Interviewer: The target is a DUF3303 domain-containing protein from Pseudomonadota: MYFFAEHRHTGATCFSKDESKTVLFDNLITEANEHGVKIHQFLKCAPEHRFFFVLEAEDYQAIHNFFQQVFTLGDIEIVPAISAL

The starting antibody Fv is: VH: EVQLQESGPSLVKPSQTLSLTCSVTGDSDTRYLSSWIRKFPGNKLEYMGYIHLNETTYYHPSLKSRISITRDTSKNQYYLQLNSVTTEDTATYYCARRRLAYWGQGTSVTVSS VL: DIVLTQSPATLSVTPGDSVSLSCRASQSIGTLLHWYQQKSHESPRLLIKYASSRASGIPSRFSGSGSGTDFTLSINSVETEDFGMYFCQQSFLYPRTFGGGTKLEIK

Structure prediction before any mutation:
Amino acid sequence: MYFFAEHRHTGATCFSKDESKTVLFDNLITEANEHGVKIHQFLKCAPEHRFFFVLEAEDYQAIHNFFQQVFTLGDIEIVPAISAL
Amino acid sequence: EVQLQESGPSLVKPSQTLSLTCSVTGDSDTRYLSSWIRKFPGNKLEYMGYIHLNETTYYHPSLKSRISITRDTSKNQYYLQLNSVTTEDTATYYCARRRLAYWGQGTSVTVSS
Amino acid sequence: DIVLTQSPATLSVTPGDSVSLSCRASQSIGTLLHWYQQKSHESPRLLIKYASSRASGIPSRFSGSGSGTDFTLSINSVETEDFGMYFCQQSFLYPRTFGGGTKLEIK
């Protein structure tokens, strides 16, 4: 299944200078396959404090497991999708 | 079926370098993290580190100055090198993959004069 | 580092008994906790992933529960092949850490 996800925080809650938090997002890249998640796209729109993901996984549980370490760093919106291509 | 096998010396002298090889069969998906774990006398397990397909490594902070994990994809092997060993490095060494779902049989290493 | 504290250190039981093993984390780790079995002279075997999901090929007598800081591995009707060491492991932060283990032994 495909999933579109958006992480959002604010200028007031921005953690870009906190290495203990930014490393958790870097870890998503290296750990994705360990959760059964394939990252097709991971885009950071830093001026807007938004990160976008195009993900593929067997089910929502895999996506939930993948994001658990960053749940408290902002809001995550997750939308299931099918590929048009 | 995925199989992992550790190989290397069973006895290493203090101050020398411990070098171990993990040979992988039945697992062609190199996207998984390739990890080393050791078990000390007394059943304490320590996650030593990993290497990723993109060559990114992670090392346990207590080992960072003396550990190296490398790989050779043409041989389906990855390697542990631990420099300047002491008797405190005596342990059973395991390689593991797929979120530690697949483990080698372990190789016992003693560091002694 | 996230410390995982397992209790009890040793459980002595008879085959057929039902048991529960505890793992407590020093901070919340969500459900990113996994259970391993290690029998004498064998390598660790993944039993439970993500606190409650049985790994492939694991008998239904094994089950896991918990989230946050408190986790339990349950074995319903222990069999003779179940004796050995049981470890919990967290994947929330690096370094990955293991509990000190619980030894399940025959009474």

Designer: Every structure and binding outcome here is computed rather than measured.

Interviewer: Numbering each chain sequentially, what does light L32S do in CDR-L1?

Designer: It underperforms the starting design by a wide margin in silico. The leucine rests against target Q68, and a small, polar serine probably cannot replace that surface. The variant cannot be placed reliably on the target, so its contacts are unknown.

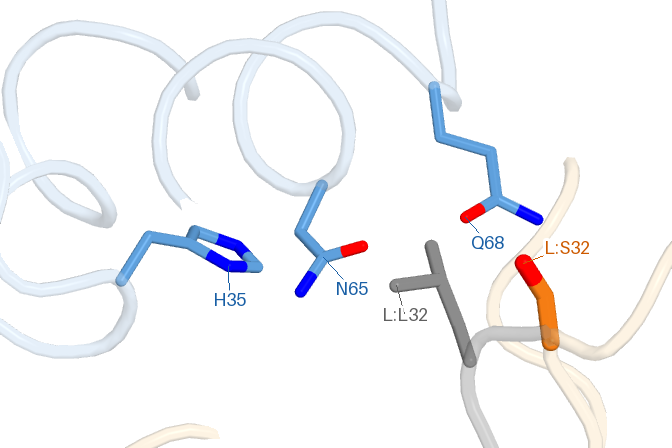
Light L32S with target H35, N65 and Q68, showing the old side chain in gray, the new in orange and target residues in blue. Only one of the repeated predictions is pictured each time, with dashes for its possible hydrogen bonds; the text goes by what most predictions agree on, which may be fewer bonds.

Interviewer: What about light F92T, in CDR-L3?

Designer: That is a predicted loss. The phenylalanine lies against target Q69, which threonine only grazes. Heavy T56 picks up contact with target T30, but apparently this does not make up for the missing ring.

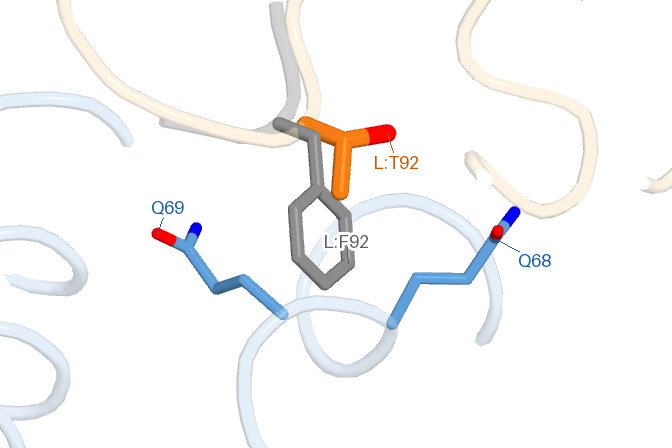
Light F92T beside target Q68 and Q69.

Interviewer: How does heavy Y50D + light L93F fare?

Designer: It is predicted to destabilize the complex severely. Originally, heavy Y50 in CDR-H2 just brushes target T30, as light L93 in CDR-L3 does target L24. No dependable pose emerges for the variant, and those faint contacts neither explain the loss nor single out a substitution.

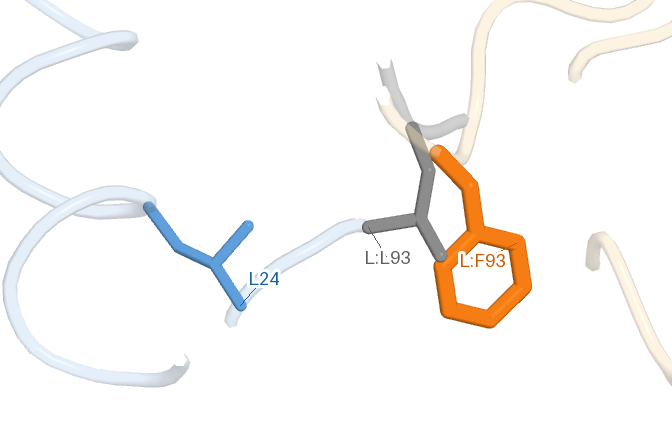
Light L93F near target L24, with the variant laid onto the earlier design's pose.

Interviewer: And light Y94F, in CDR-L3?

Designer: It is expected to hurt badly. The tyrosine sits against target N27 and E31 and hydrogen-bonds to E31. Phenylalanine loses that glutamate and meets target V23, L24 and N27 instead. Since only the hydroxyl is removed, I infer that its bond helps hold the loop in place.

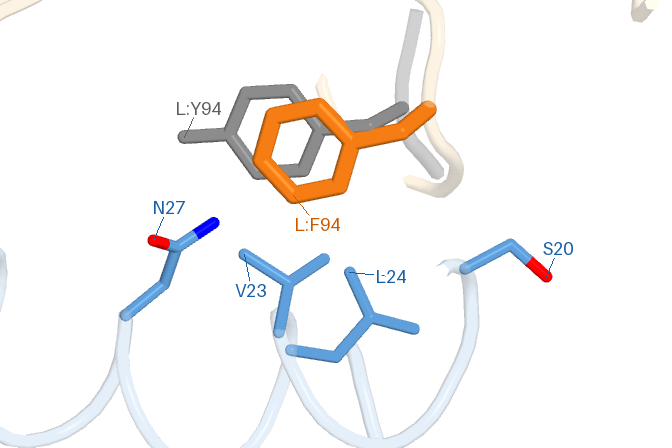
Light Y94F with target S20, V23, L24 and N27, with the old binder laid onto the new pose.

Interviewer: What comes of heavy L33K + heavy R98N, in CDR-H1 and CDR-H3?

Designer: The design underperforms in silico. Lysine keeps leucine's packing and backbone hydrogen bond with target E34, adding a hydrogen bond to target T30 and a salt bridge to target E31. Light L93 also settles against target L24. However, heavy N98 lacks the arginine's glancing contact with target E34, heavy R99 loses its backbone bond there, and light Y94 stops packing against target E31. The new interactions may come at the expense of better ones.

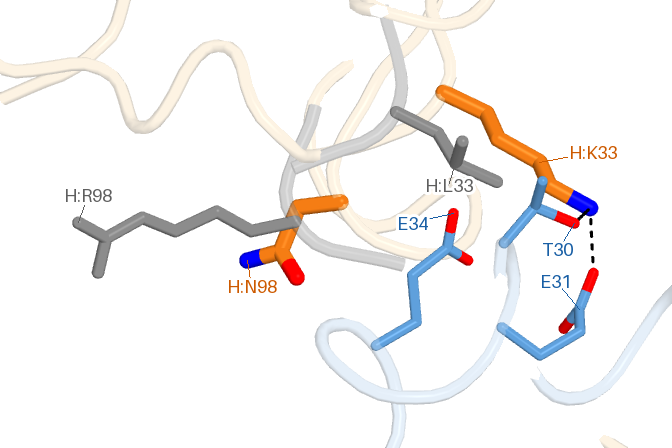
Heavy L33K + heavy R98N with target T30, E31 and E34.

Interviewer: What about heavy N54K + heavy R99M, in CDR-H2 and CDR-H3?

Designer: This outperforms the start in silico and becomes the incumbent. Heavy N54 skims target T30, while the lysine has no lasting contact. Heavy M99 keeps its backbone hydrogen bond to target E34, though the arginine's bond to that residue's backbone goes. Heavy R31 gains a backbone bond to target N33. The loops may sit more comfortably, but neither substitution can be credited alone.

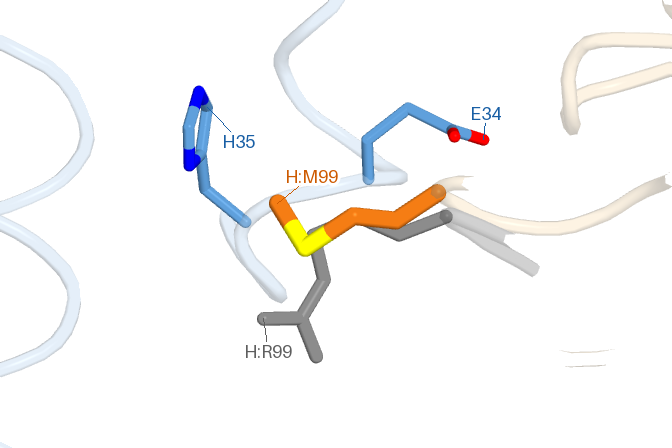
Heavy R99M beside target E34 and H35.

Interviewer: With both carried forward, what does heavy Y32K + heavy L33H do?

Designer: It brings a large predicted loss. In the incumbent's CDR-H1, heavy Y32 leans on target N33, and heavy L33 meets target E34 through packing and a backbone bond. Changing both may disrupt that fit, though the variant's placement is too uncertain to tell.

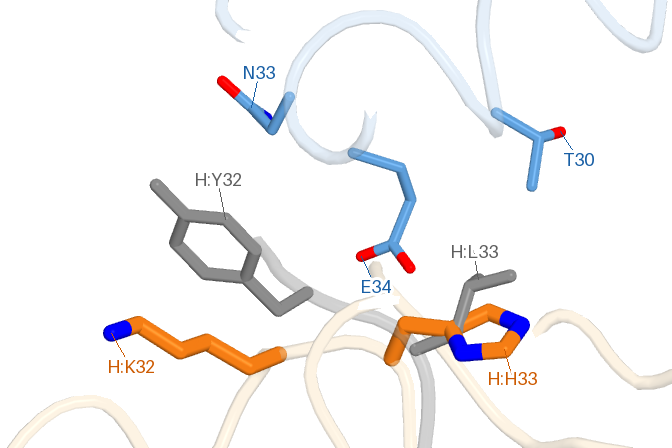
Heavy Y32K + heavy L33H near target T30, N33 and E34, with the variant laid onto the earlier design's pose.

Interviewer: And heavy L33Y + light Y94A?

Designer: That pair is predicted to destabilize the complex greatly. Heavy Y33 retains the target E34 contacts, spreads onto target T30 and E31, and hydrogen-bonds to T30. Light A94, though, gives up the tyrosine's hold on target N27 and E31. This fits the light Y94F result, although the heavy substitution may also contribute.

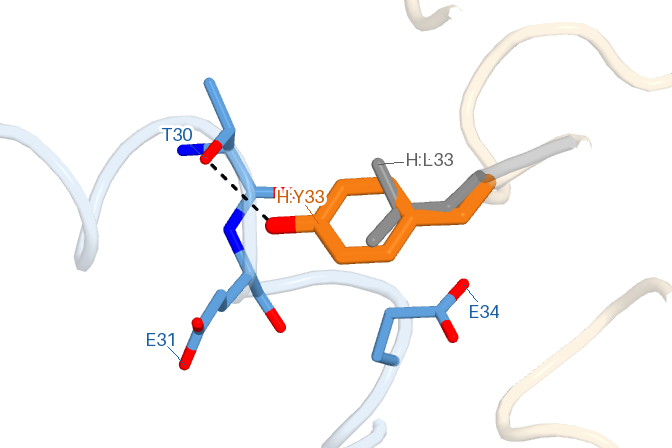
Heavy L33Y with target T30, E31 and E34.

Interviewer: How does heavy L33I + heavy R98G compare?

Designer: It underperforms the incumbent in silico. Isoleucine preserves the target E34 contacts and also reaches target T30 and E31, while glycine, like the arginine, hardly meets target E34. Heavy R31 loses its backbone bond to target N33. Branching near the backbone or glycine's flexibility could unsettle the loops, but the two cannot be separated here.

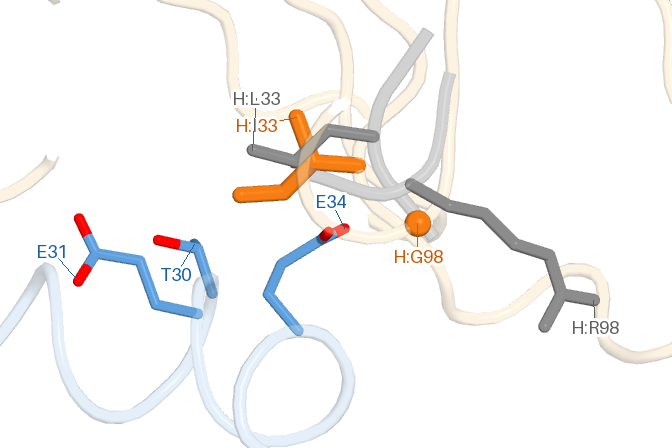
Heavy L33I + heavy R98G with target T30, E31 and E34.

Interviewer: What does heavy H52L do in CDR-H2?

Designer: It is predicted to be roughly neutral, so the incumbent stays. There, histidine packs against target T30 and hydrogen-bonds to its backbone. Leucine keeps only the packing, and heavy R31 stops packing against target N33. The histidine's bond therefore looks dispensable.

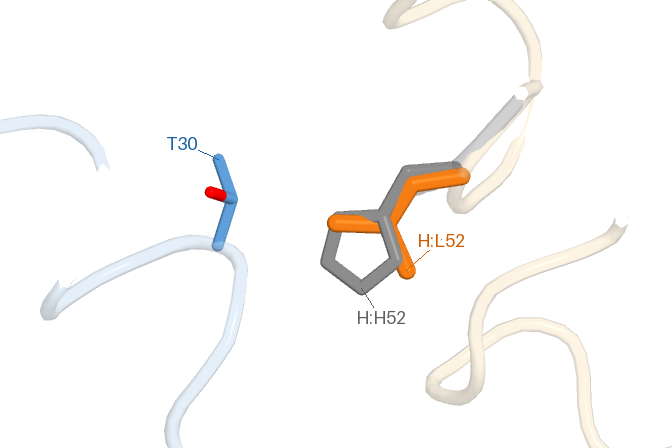
Heavy H52L beside target T30.

Interviewer: What about light I29H + light F92N?

Designer: Together they are expected to hurt. Light position 29, in CDR-L1, only grazes target Q68 with either residue. Asparagine trades the ring's packing against target Q69 for a hydrogen bond to its backbone. Light L32 gains contact with target N65, but light Y94 loses its packing on target N27 and its bond to target E31, and heavy R31 loses its backbone bond to target N33. Those losses plausibly outweigh the additions.

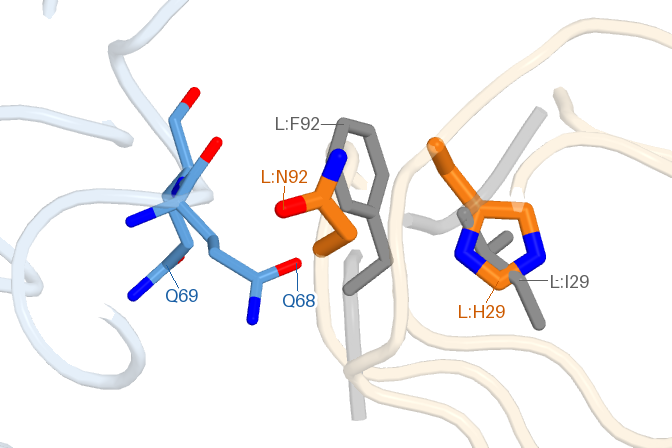
Light I29H + light F92N with target Q68 and Q69.

Interviewer: And light Y50N, in CDR-L2?

Designer: The result is a predicted loss. Tyrosine hydrogen-bonds to target H35 and lies against both that histidine and target N65. Asparagine retains just a trace of contact with target N65, probably because it is too short to span the gap.

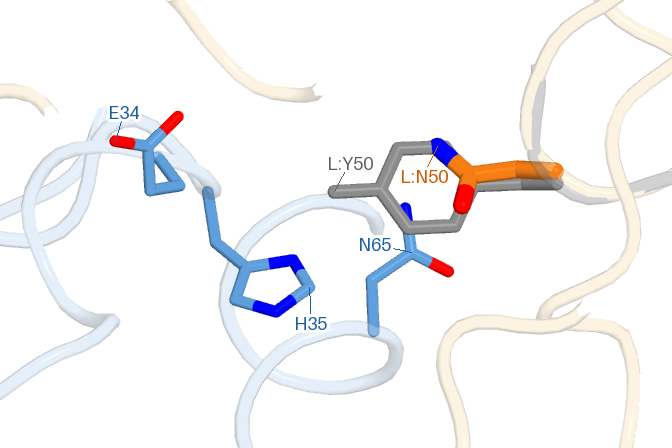
Light Y50N with target E34, H35 and N65.

Interviewer: How does heavy H52Y fare?

Designer: It is a predicted gain and joins the incumbent. Tyrosine still rests on target T30 but lacks histidine's bond to its backbone, and heavy R31 no longer packs against target N33. Leucine shows the same changes without the benefit, so the contacts alone do not explain it. Perhaps the broader ring covers the threonine better.

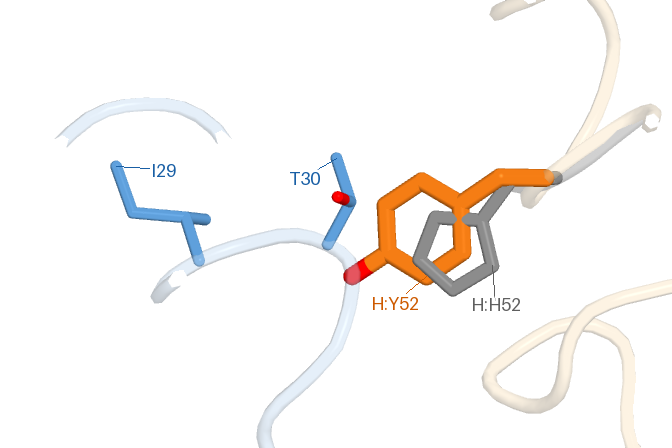
Heavy H52Y beside target I29 and T30.

Interviewer: On that background, what does light I29M + light T31I do?

Designer: It is predicted to destabilize the complex. Light position 29 stays at the fringe of target Q68. Light I31 keeps the backbone bond to that glutamine but replaces threonine's side-chain hydrogen bond with packing. The amide may prefer a polar partner, though the methionine could share the blame.

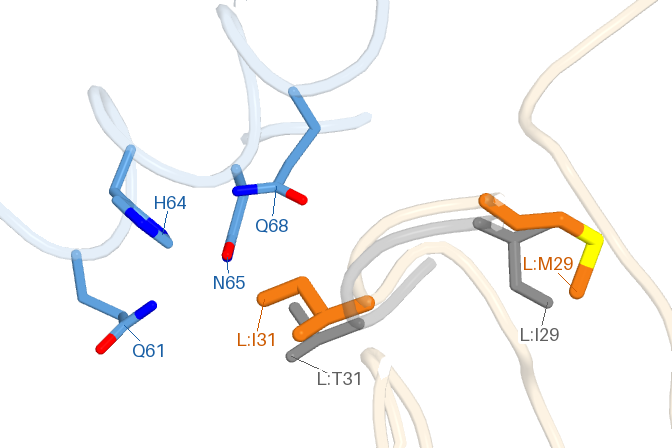
Light I29M + light T31I with target Q61, H64, N65 and Q68.

Interviewer: What about light Y50H?

Designer: It underperforms in silico. Histidine packs against target N65 and hydrogen-bonds to it, but loses tyrosine's bond and packing with target H35. Together with light Y50N, this suggests that reaching target H35 matters.

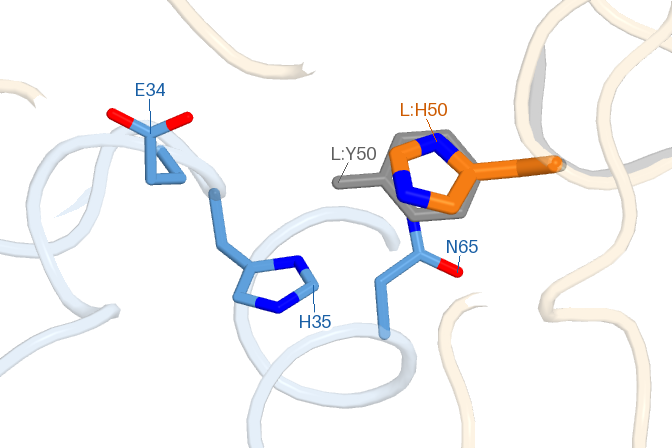
Light Y50H with target E34, H35 and N65.

Interviewer: And light G30N + light L93I, in CDR-L1 and CDR-L3?

Designer: This design is expected to hurt binding. Where glycine scarcely meets target Q68, asparagine packs against it and bonds to its backbone. Isoleucine, like leucine, only brushes target L24. These contacts do not account for the loss, although glycine may allow a loop shape that suits the site.

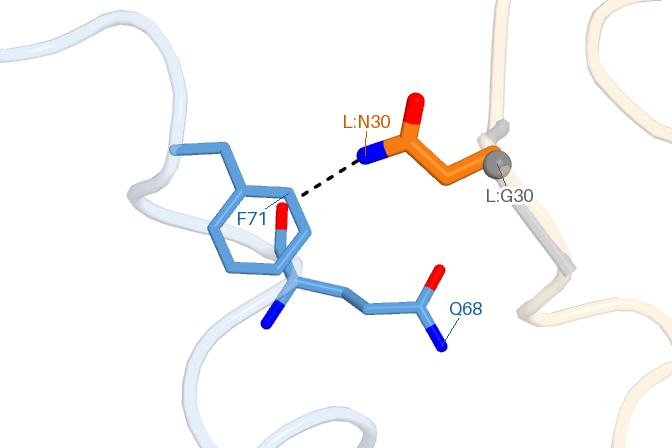
Light G30N beside target Q68 and F71.

Interviewer: What comes of heavy L33Y + light L93W?

Designer: It underperforms sharply in silico. Heavy Y33 keeps the target E34 contacts, adds packing on target T30 and E31, and hydrogen-bonds to T30. Light W93 presses against target L24, which leucine only skims. The binder also shifts on the target, suggesting that the added bulk does not fit the incumbent's arrangement.

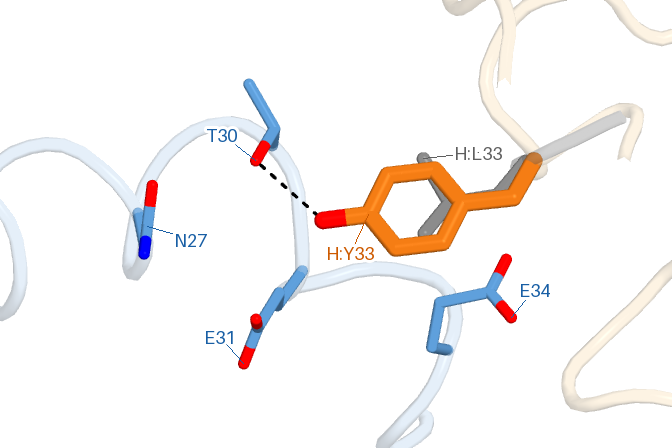
Heavy L33Y with target N27, T30, E31 and E34.

Interviewer: Which design is best overall?

Designer: The one carrying heavy H52Y + heavy N54K + heavy R99M, which far outperforms the start in silico and has a confidently predicted interface. Its sequence is: VH: EVQLQESGPSLVKPSQTLSLTCSVTGDSDTRYLSSWIRKFPGNKLEYMGYIYLKETTYYHPSLKSRISITRDTSKNQYYLQLNSVTTEDTATYYCARRMLAYWGQGTSVTVSS VL: DIVLTQSPATLSVTPGDSVSLSCRASQSIGTLLHWYQQKSHESPRLLIKYASSRASGIPSRFSGSGSGTDFTLSINSVETEDFGMYFCQQSFLYPRTFGGGTKLEIK

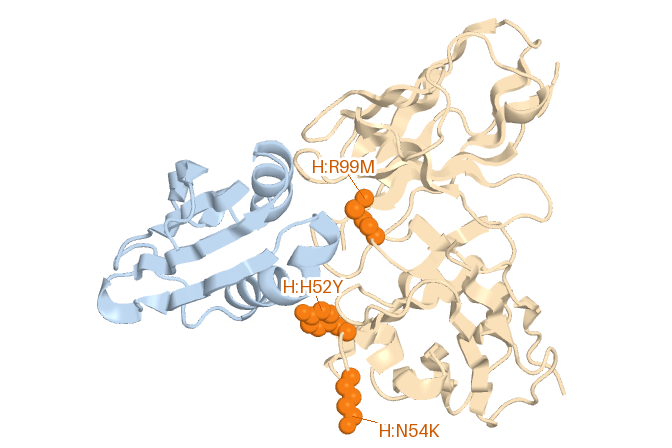
The whole final complex, with the target in pale blue, the binder in pale orange and side chains that differ from the start as orange spheres.

Interviewer: So what does this target want from a binder?

Designer: The predictions favor rings and well-placed hydrogen bonds against a mostly helical surface. On the light chain, that means Y94 bonding to target E31, R96 forming a salt bridge with the same glutamate, and Y50 spanning target H35 and N65. Hydrophobic light L32 and F92 cover target Q68 and Q69, and light T31 offers target Q68 a hydroxyl.

On the heavy chain, they favor tyrosine at 52 against target T30, with K54 and M99 as a pair. Heavy R31 and Y32 hold target N33 through a backbone bond and packing, respectively, while the backbones of heavy L33 and M99 bond to target E34. Leucine is the safest choice at heavy 33, since every design replacing it is a predicted loss, though each also carries a second substitution.

They argue against shrinking the light chain's packing residues, removing the light Y94 hydroxyl, or adding bulk simply to make more contacts. Preserving the existing fit appears to matter more than touching more of the target.